The target was an ApaG domain-containing protein from Dinophyceae.

Target sequence: MRGVEVTASCVYMPEHQAGWSYSISMRLVGTAAERGFKSCQLKSRKWAIKVEGEPEEIVRGEGVIGFFPILEDGGWRLNRESDPHGQYDAPQGHQAGHFRYQSCSGRSRSTRGTFGGELQMFPGTIQRPEGEPFWVRLEPFRLYVTDFHF

Starting minibinder sequence: MTKEEAMEKLDRLAEMAKAAETKEEMEEVLRLLEEEQEVVLAQDFSFSDQDELMTVIEKWKYILRYRIAEQ

In silico complex, binder last:
């Protein structure tokens, strides 16, 4: 959507009370002309897990795992201003490929459900936007339990 | 353990991560973060609390993995 590709997967962790582990992957696709911007920066996230027989659970927050990645052609980079101690131990400059991270959903009692949500992106950067912010929707997908873990 | 106790331990691990200078030190902190991840995942925390704790864990694992790869 808007030239931002978001891919997700989930695994139920029956040995943990945390419930679902989820992995999120994102990149730009197409050309800057087709998108209407050369780069965009993640501002915020909303994730929702709905398991059978339980209320929907939502996480909202700024960034993902404490980062505000800037997506650009062929890769991504991190915003240096997001390091409050001036530390630049994180990746600097362009990093090839997808920006990827993993997290978990918290407690769940069921192996049936859906995962979905959306990411808020700013064309350009948050500090110097090149257009109106937009939301990239992750279509809800079914959560699966692997049958072969013992 | 309480969420506050878990966060206090993660704050200490974050300081260790910041202080790590050698590959061996970084790998040790990474191992400790992985151990703490298992402890956190075993707790009966809400989605919001679990996400907050996992945010700190994943951030520092990400940083350390990058720094180790630079070695």
């Amino acid at each position: 959507m808007r030239g931002v590709e978001v891919t997700a997967s989930c695994v139920y962790m029956p040995e943990h009370q945390a419930g679902w582990s989820y992995s999120i992957s994102m990149r730009l696709v197409g050309t800057a002309a087709e998108r209407g911007f050369k780069s965009c920066q993640l501002k915020s996230r909303k994730w929702a897990i709905k398991v059978e027989g339980e209320p929907e659970e939502i996480v909202r927050g700024e960034g993902v795992i404490g980062f505000f990645p800037i997506l650009e052609d062929g890769g991504w980079r991190l915003n240096r201003e997001s390091d409050p101690h001036g530390q630049y131990d994180a990746p600097q400059g362009h990093q090839a490929g997808h920006f990827r991270y993993q997290s978990c959903s918290g407690r769940s009692r069921s192996t049936r459900g859906t995962f979905g949500g959306e990411l808020q992106m700013f064309p350009g950067t948050i500090q110097r936007p090149e257009g109106e912010p937009f939301w990239v929707r992750l279509e809800p997908f079914r959560l699966y339990v692997t049958d072969f873990h013992f | 353990m309480t969420k506050e106790e878990a966060m206090e331990k993660l704050d200490r691990l974050a300081e260790m991560a910041k202080a790590a200078e050698t590959k061996e030190e970084m790998e040790e902190v990474l191992r400790l973060l992985e151990e703490e991840q298992e402890v956190v995942l075993a707790q009966d925390f809400s989605f919001s609390d679990q996400d907050e704790l996992m945010t700190v864990i994943e951030k520092w694992k990400y940083i350390l993995r990058y720094r180790i790869a630079e070695q």

All structures and effects described here were predicted computationally, and none was tested by experiment.

The first mutant, Y62K, was predicted to be tolerated, performing about as well as the starting design. Tyr62, in helix 3 of the binder, had rested against target Phe67 and Trp76. Lysine kept both contacts, reached target Phe99 and formed a hydrogen bond to the backbone of target Arg100. Its long aliphatic stem could apparently stand in for the ring, but the added interactions brought no net gain, and tyrosine was retained.

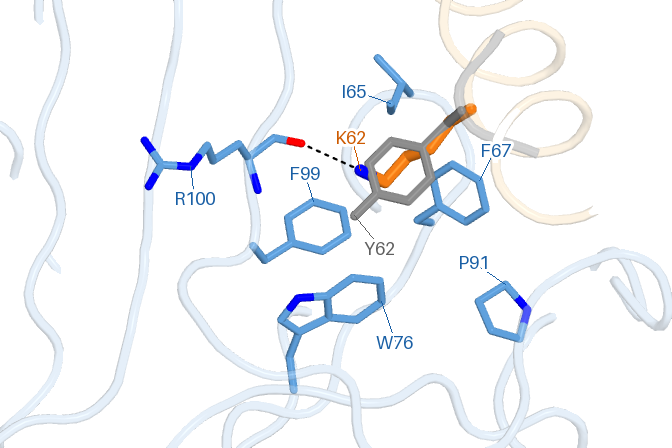
Y62K near target Phe67, Trp76, Phe99 and Arg100, with the old side chain in gray, the new one in orange and target residues in blue. Dashes in these pictures mark polar contacts in a single prediction; the text goes by what most predictions agree on, which may be fewer bonds.

T55I, also in helix 3, was predicted to weaken binding. The binder's threonine had contacted target Ile65, whereas the mutant could not be placed reliably on the target, leaving no new contacts to examine. Isoleucine adds branched bulk and removes a hydroxyl group, so this site may have been less suited to a purely hydrophobic residue than its neighbor suggested.

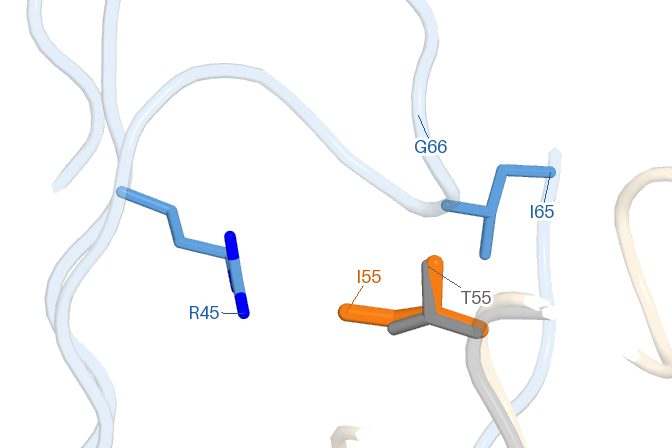
T55I beside target Arg45, Ile65 and Gly66.

The I63V mutant matched the starting design in silico and was not adopted. Binder Ile63, further along helix 3, had lain against target Asp89. Valine, one carbon smaller, only grazed that residue and target Phe67, suggesting that some loosening of this contact could be absorbed.

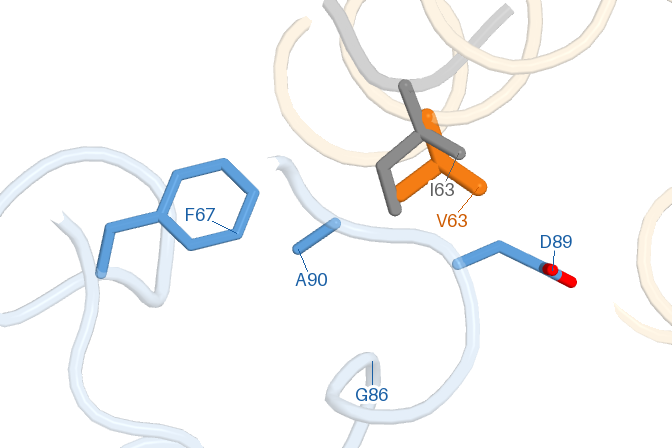
I63V with target Phe67, Asp89 and Ala90.

E58Y left predicted binding about the same. In helix 3, binder Glu58 had contacted target Ile65 and Gln102, while tyrosine met Ile65 and Ser103. Elsewhere, binder Phe47 shifted its contact from target Ser105 to Gly106, and binder Asp51 lost its hydrogen bond to target Tyr22. The site evidently had room for an aromatic ring, although the gains and losses may have offset one another. Glutamate was kept.

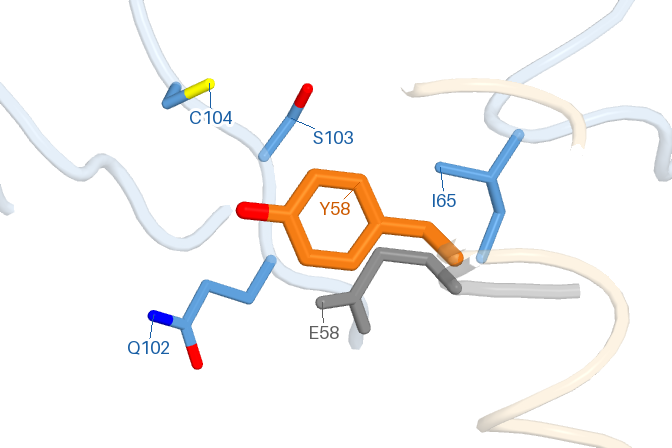
E58Y next to target Ile65, Gln102 and Ser103.

At the same position, E58R was predicted to be damaging. Where glutamate had lain against target Ile65 and Gln102, arginine gave no trustworthy binding arrangement. Since neutral tyrosine had been tolerated, loss of the negative charge alone was an unlikely cause. A long, positively charged side chain may instead have been a poor match for this uncharged patch.

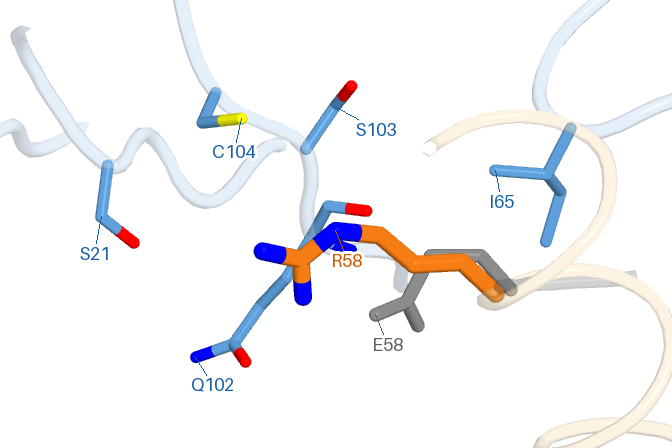
E58R among target Ile65, Gln102, Ser103 and Cys104.

I63R produced a poorer predicted binder than the starting design. Because binder Ile63 had touched target Asp89, an arginine might have been expected to form a salt bridge, but no dependable complex was obtained. Together with the valine result, this suggested that the position preferred a compact nonpolar side chain despite the nearby acid.

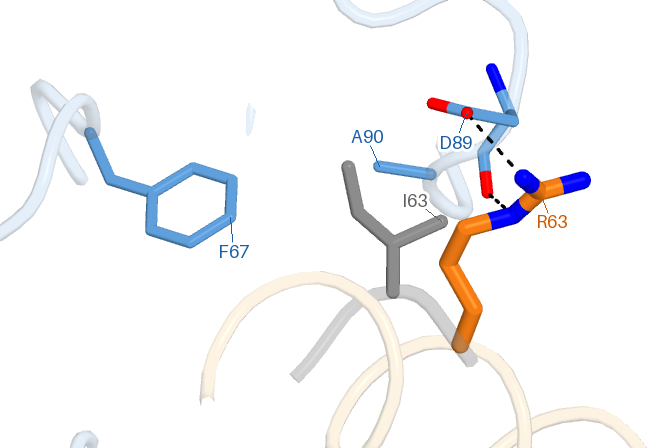
I63R alongside target Phe67, Asp89 and Ala90.

The R67H substitution, near the end of helix 3, was predicted to be neutral and was set aside. Binder Arg67 had leaned on target Asp89, which the shorter, largely uncharged histidine scarcely reached. That contact therefore seemed to contribute little in the starting design.

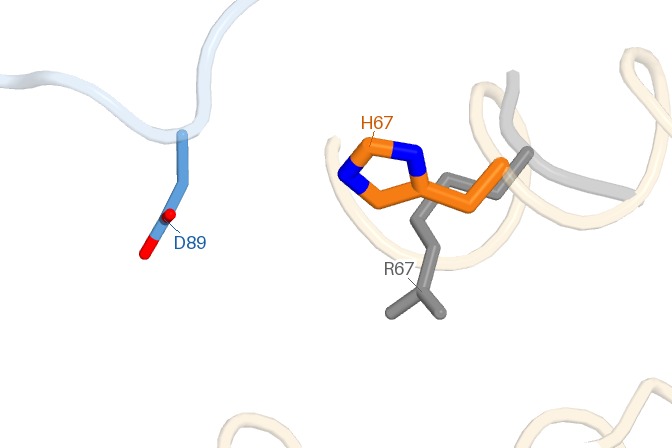
R67H and target Asp89.

K18L, in helix 1, performed on a par with the starting design in silico. Neither lysine nor leucine made a persistent contact with the target, consistent with the indifference to exchanging a charged side chain for a hydrophobic one. Lysine stayed in place.

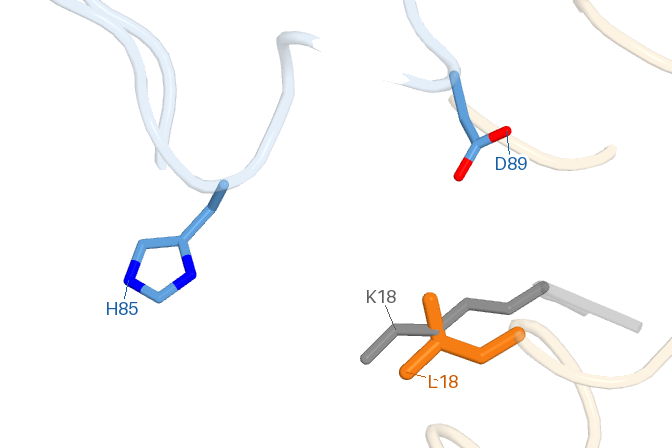
K18L with target His85 and Asp89.

The S48W mutant underperformed in silico. Binder Ser48, near the start of helix 3, had only brushed target Val59, and with tryptophan there the binder's placement became uncertain. The large indole may have crowded the target strand rather than filling a gap, although no contacts were available to confirm this.

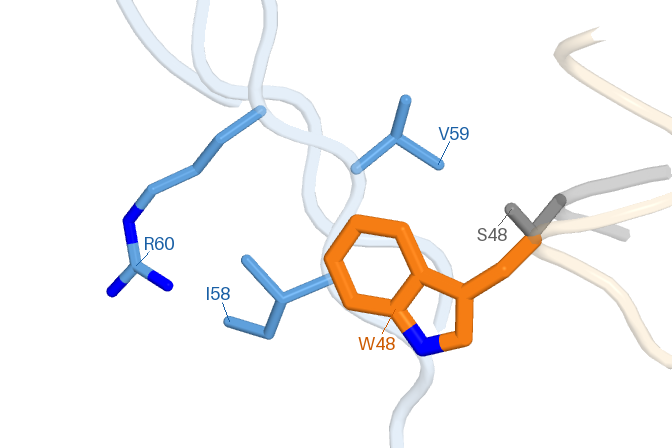
S48W near target Ile58, Val59 and Arg60.

T55Q was predicted to strengthen binding, and this mutant became the best design so far. Threonine had contacted only target Ile65. Glutamine preserved that contact, added a hydrogen bond to the backbone of the same residue and lay against target Arg45. Its longer side chain, unbranched near the helix, probably carried a polar group to a backbone partner that threonine could not reach and with which an isoleucine side chain could not hydrogen-bond.

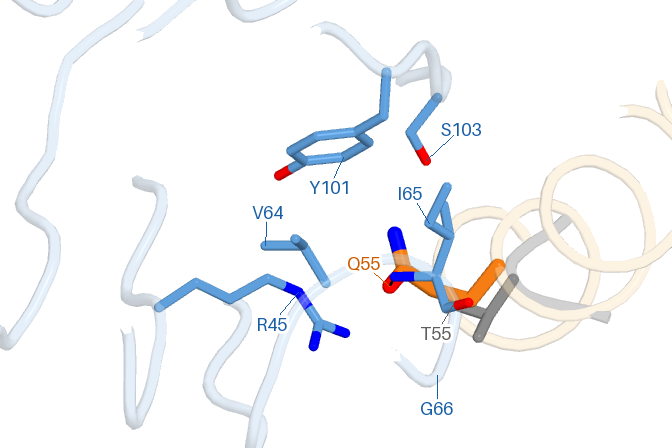
T55Q beside target Arg45, Val64, Ile65 and Gly66.

Added to the T55Q design, Y66F was predicted to be tolerated but offered no advantage and was not kept. At this position late in helix 3, both tyrosine and phenylalanine sat against target Ala90 and Pro91. The ring thus appeared to supply the interaction with this nonpolar stretch of loop, with the hydroxyl dispensable.

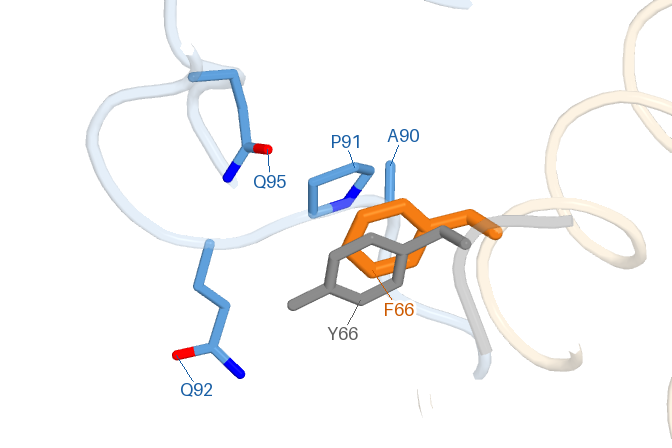
Y66F next to target Ala90, Pro91 and Gln92.

F47A outperformed the best design so far in silico and was carried forward with T55Q. Binder Phe47, at the start of helix 3, had contacted target Trp47, Ile49, Glu57, Val59 and Ser105, of which alanine retained only Glu57 and Ser105. The loss of contacts did not itself explain the gain. One possibility was that the bulky ring had kept the helix from settling comfortably onto the target's strands.

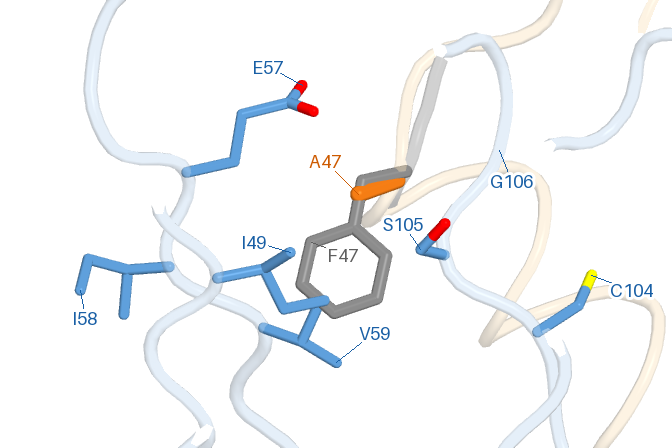
F47A among target Ile49, Glu57, Val59 and Ser105.

E38S, in helix 2, was predicted to be advantageous and joined the retained substitutions. Binder Glu38 had rested against target His16 and hydrogen-bonded to it, whereas serine made only glancing contact with target Glu15 and His16. Elsewhere, binder Glu58 gained contact with target Ser103 as binder Asp51 lost its hydrogen bond to that residue, and binder Leu41 and Gln50 parted from target Met13 and Cys104, respectively. These changes gave no clear reason for the improvement, although removing a negative charge near target Glu15 may have helped.

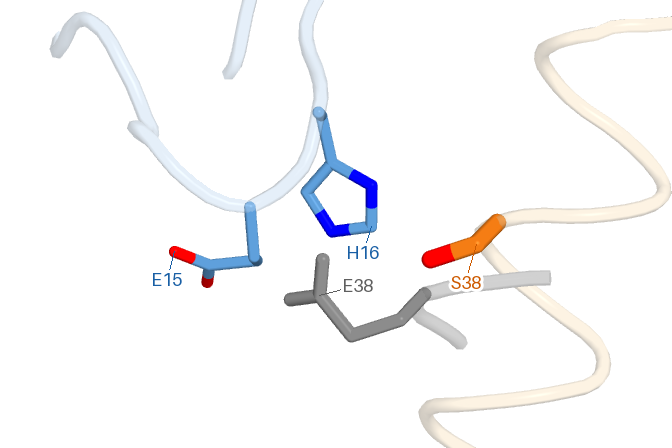
E38S with target Glu15 and His16.

With K18I, predicted binding was essentially unchanged, and lysine was again retained. In the best design so far, binder Lys18 reached from helix 1 to target Tyr88, while isoleucine made no lasting contact. As with leucine, the result pointed to a peripheral role for this position.

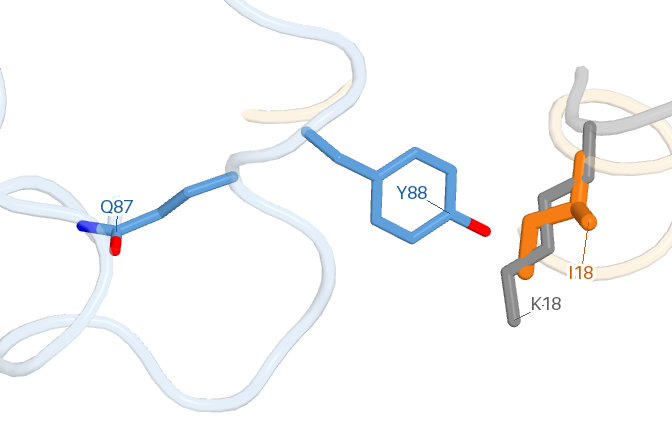
K18I with target Gln87 and Tyr88.

The Y66M mutant was a poorer predicted binder than the best design so far. Tyrosine had covered target Ala90 and Pro91, but methionine touched only Pro91, and binder Leu41 also lost contact with target His16. Given that phenylalanine had been tolerated, a flat aromatic ring probably fitted this loop better than a flexible hydrophobic chain, in keeping with the common stacking of aromatic residues on proline.

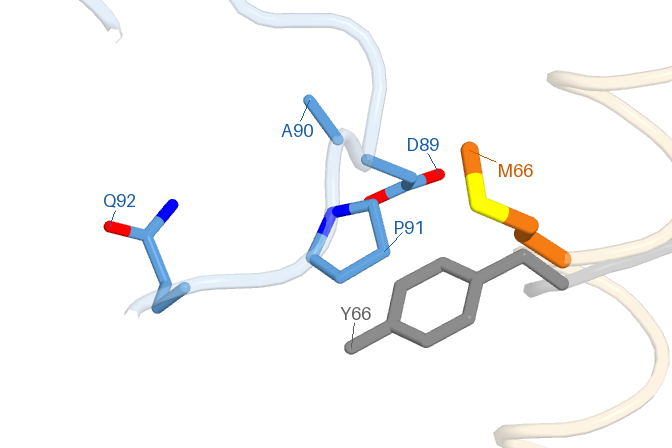
Y66M alongside target Asp89, Ala90 and Pro91.

Q37S, in helix 2, made no appreciable difference in silico and was not adopted. Binder Gln37 had only skimmed target Met13, His16 and Cys104, and the shorter serine had no consistent partner. Such marginal contacts could apparently be given up at little cost.

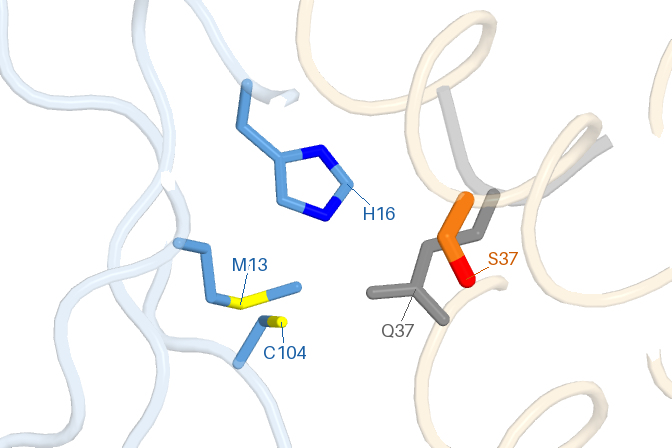
Q37S with target Met13, His16 and Cys104.

S46E, in the loop preceding helix 3, was predicted to be tolerated. Binder Ser46 had lightly touched target Arg107, but glutamate formed no salt bridge with it and instead lay near the like-charged target Glu57. Any repulsion seemed too weak to matter, perhaps because a loop side chain could remain mobile and solvated. Serine was kept.

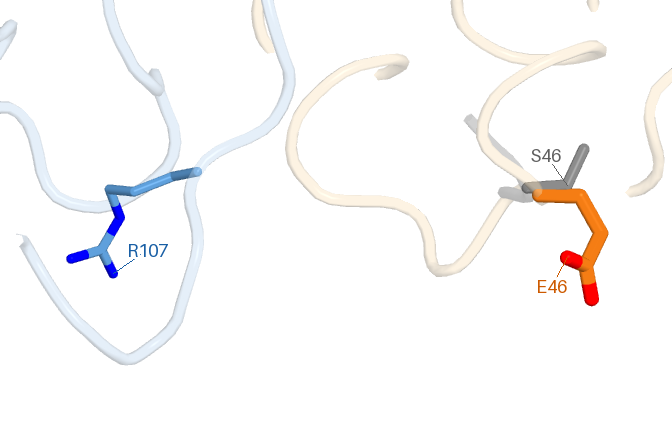
S46E and target Arg107.

E58F yielded a better predicted binder and was adopted. Glutamate had contacted target Ile65, Gln102 and Ser103, whereas phenylalanine left Ile65 and lay along the target strand formed by Gln102, Ser103 and Cys104. A nonpolar ring may have covered this uncharged surface without the cost of stripping water from glutamate or arginine. Tyrosine's lack of benefit could have reflected its hydroxyl, but it had been tried before T55Q, F47A and E38S were present, so the comparison was indirect.

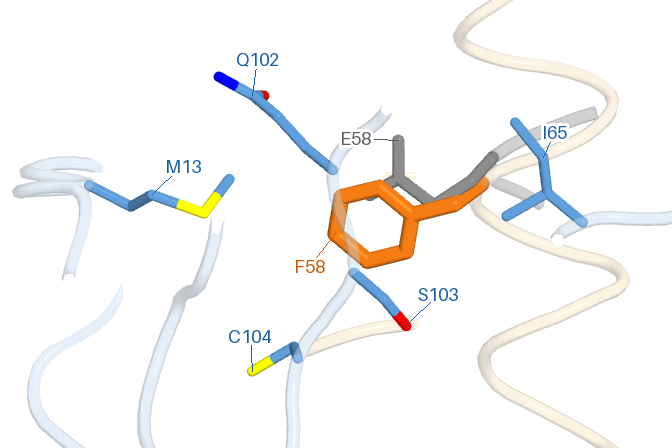
E58F near target Ile65, Gln102, Ser103 and Cys104.

The best design overall combined E38S, F47A, T55Q and E58F. It far outperformed the starting design in silico, and its interface was predicted with confidence.

Final minibinder sequence: MTKEEAMEKLDRLAEMAKAAETKEEMEEVLRLLEEEQSVVLAQDFSASDQDELMQVIFKWKYILRYRIAEQ

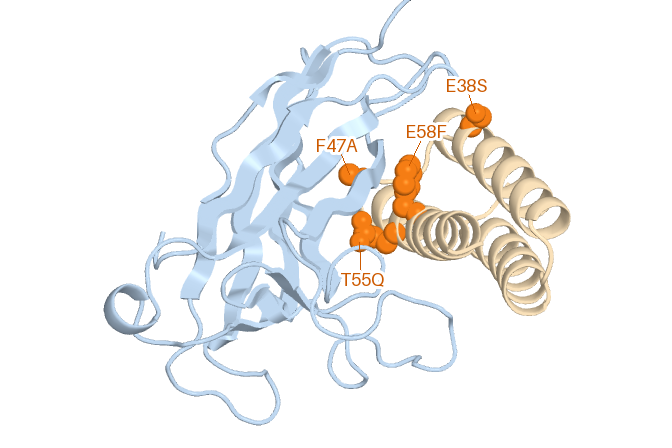
The whole final complex, with the target in pale blue, the binder in pale orange and the side chains that differ from the starting design as orange spheres.

Taken together, the predictions favored an interface carried mainly by binder helix 3, with polar and aromatic side chains matched to different patches. At binder position 55 they favored glutamine, which in the final complex hydrogen-bonded to target Arg45 and the backbone of target Ile65, while binder Asp51 formed a salt bridge with the same arginine. They favored phenylalanine at binder position 58, against target Gln102 to Cys104, and an aromatic ring at position 66, against target Ala90 and Pro91. Binder position 63, which ended up against target Phe67 and Tyr88, suited a compact aliphatic residue. Small side chains were preferred at binder positions 47 and 38, where alanine and serine did better despite making less contact.

Other contacts in the final model included binder Leu41 and Met54 against target Cys104 and binder Trp60 against target Tyr88, although these positions, like binder Asp51, were never varied. Binder positions 18, 37, 46, 62 and 67 accepted the substitutions tried without a predicted gain. The predictions disfavored tryptophan at binder position 48, isoleucine at 55, arginine at 58 or 63, and methionine in place of the ring at 66.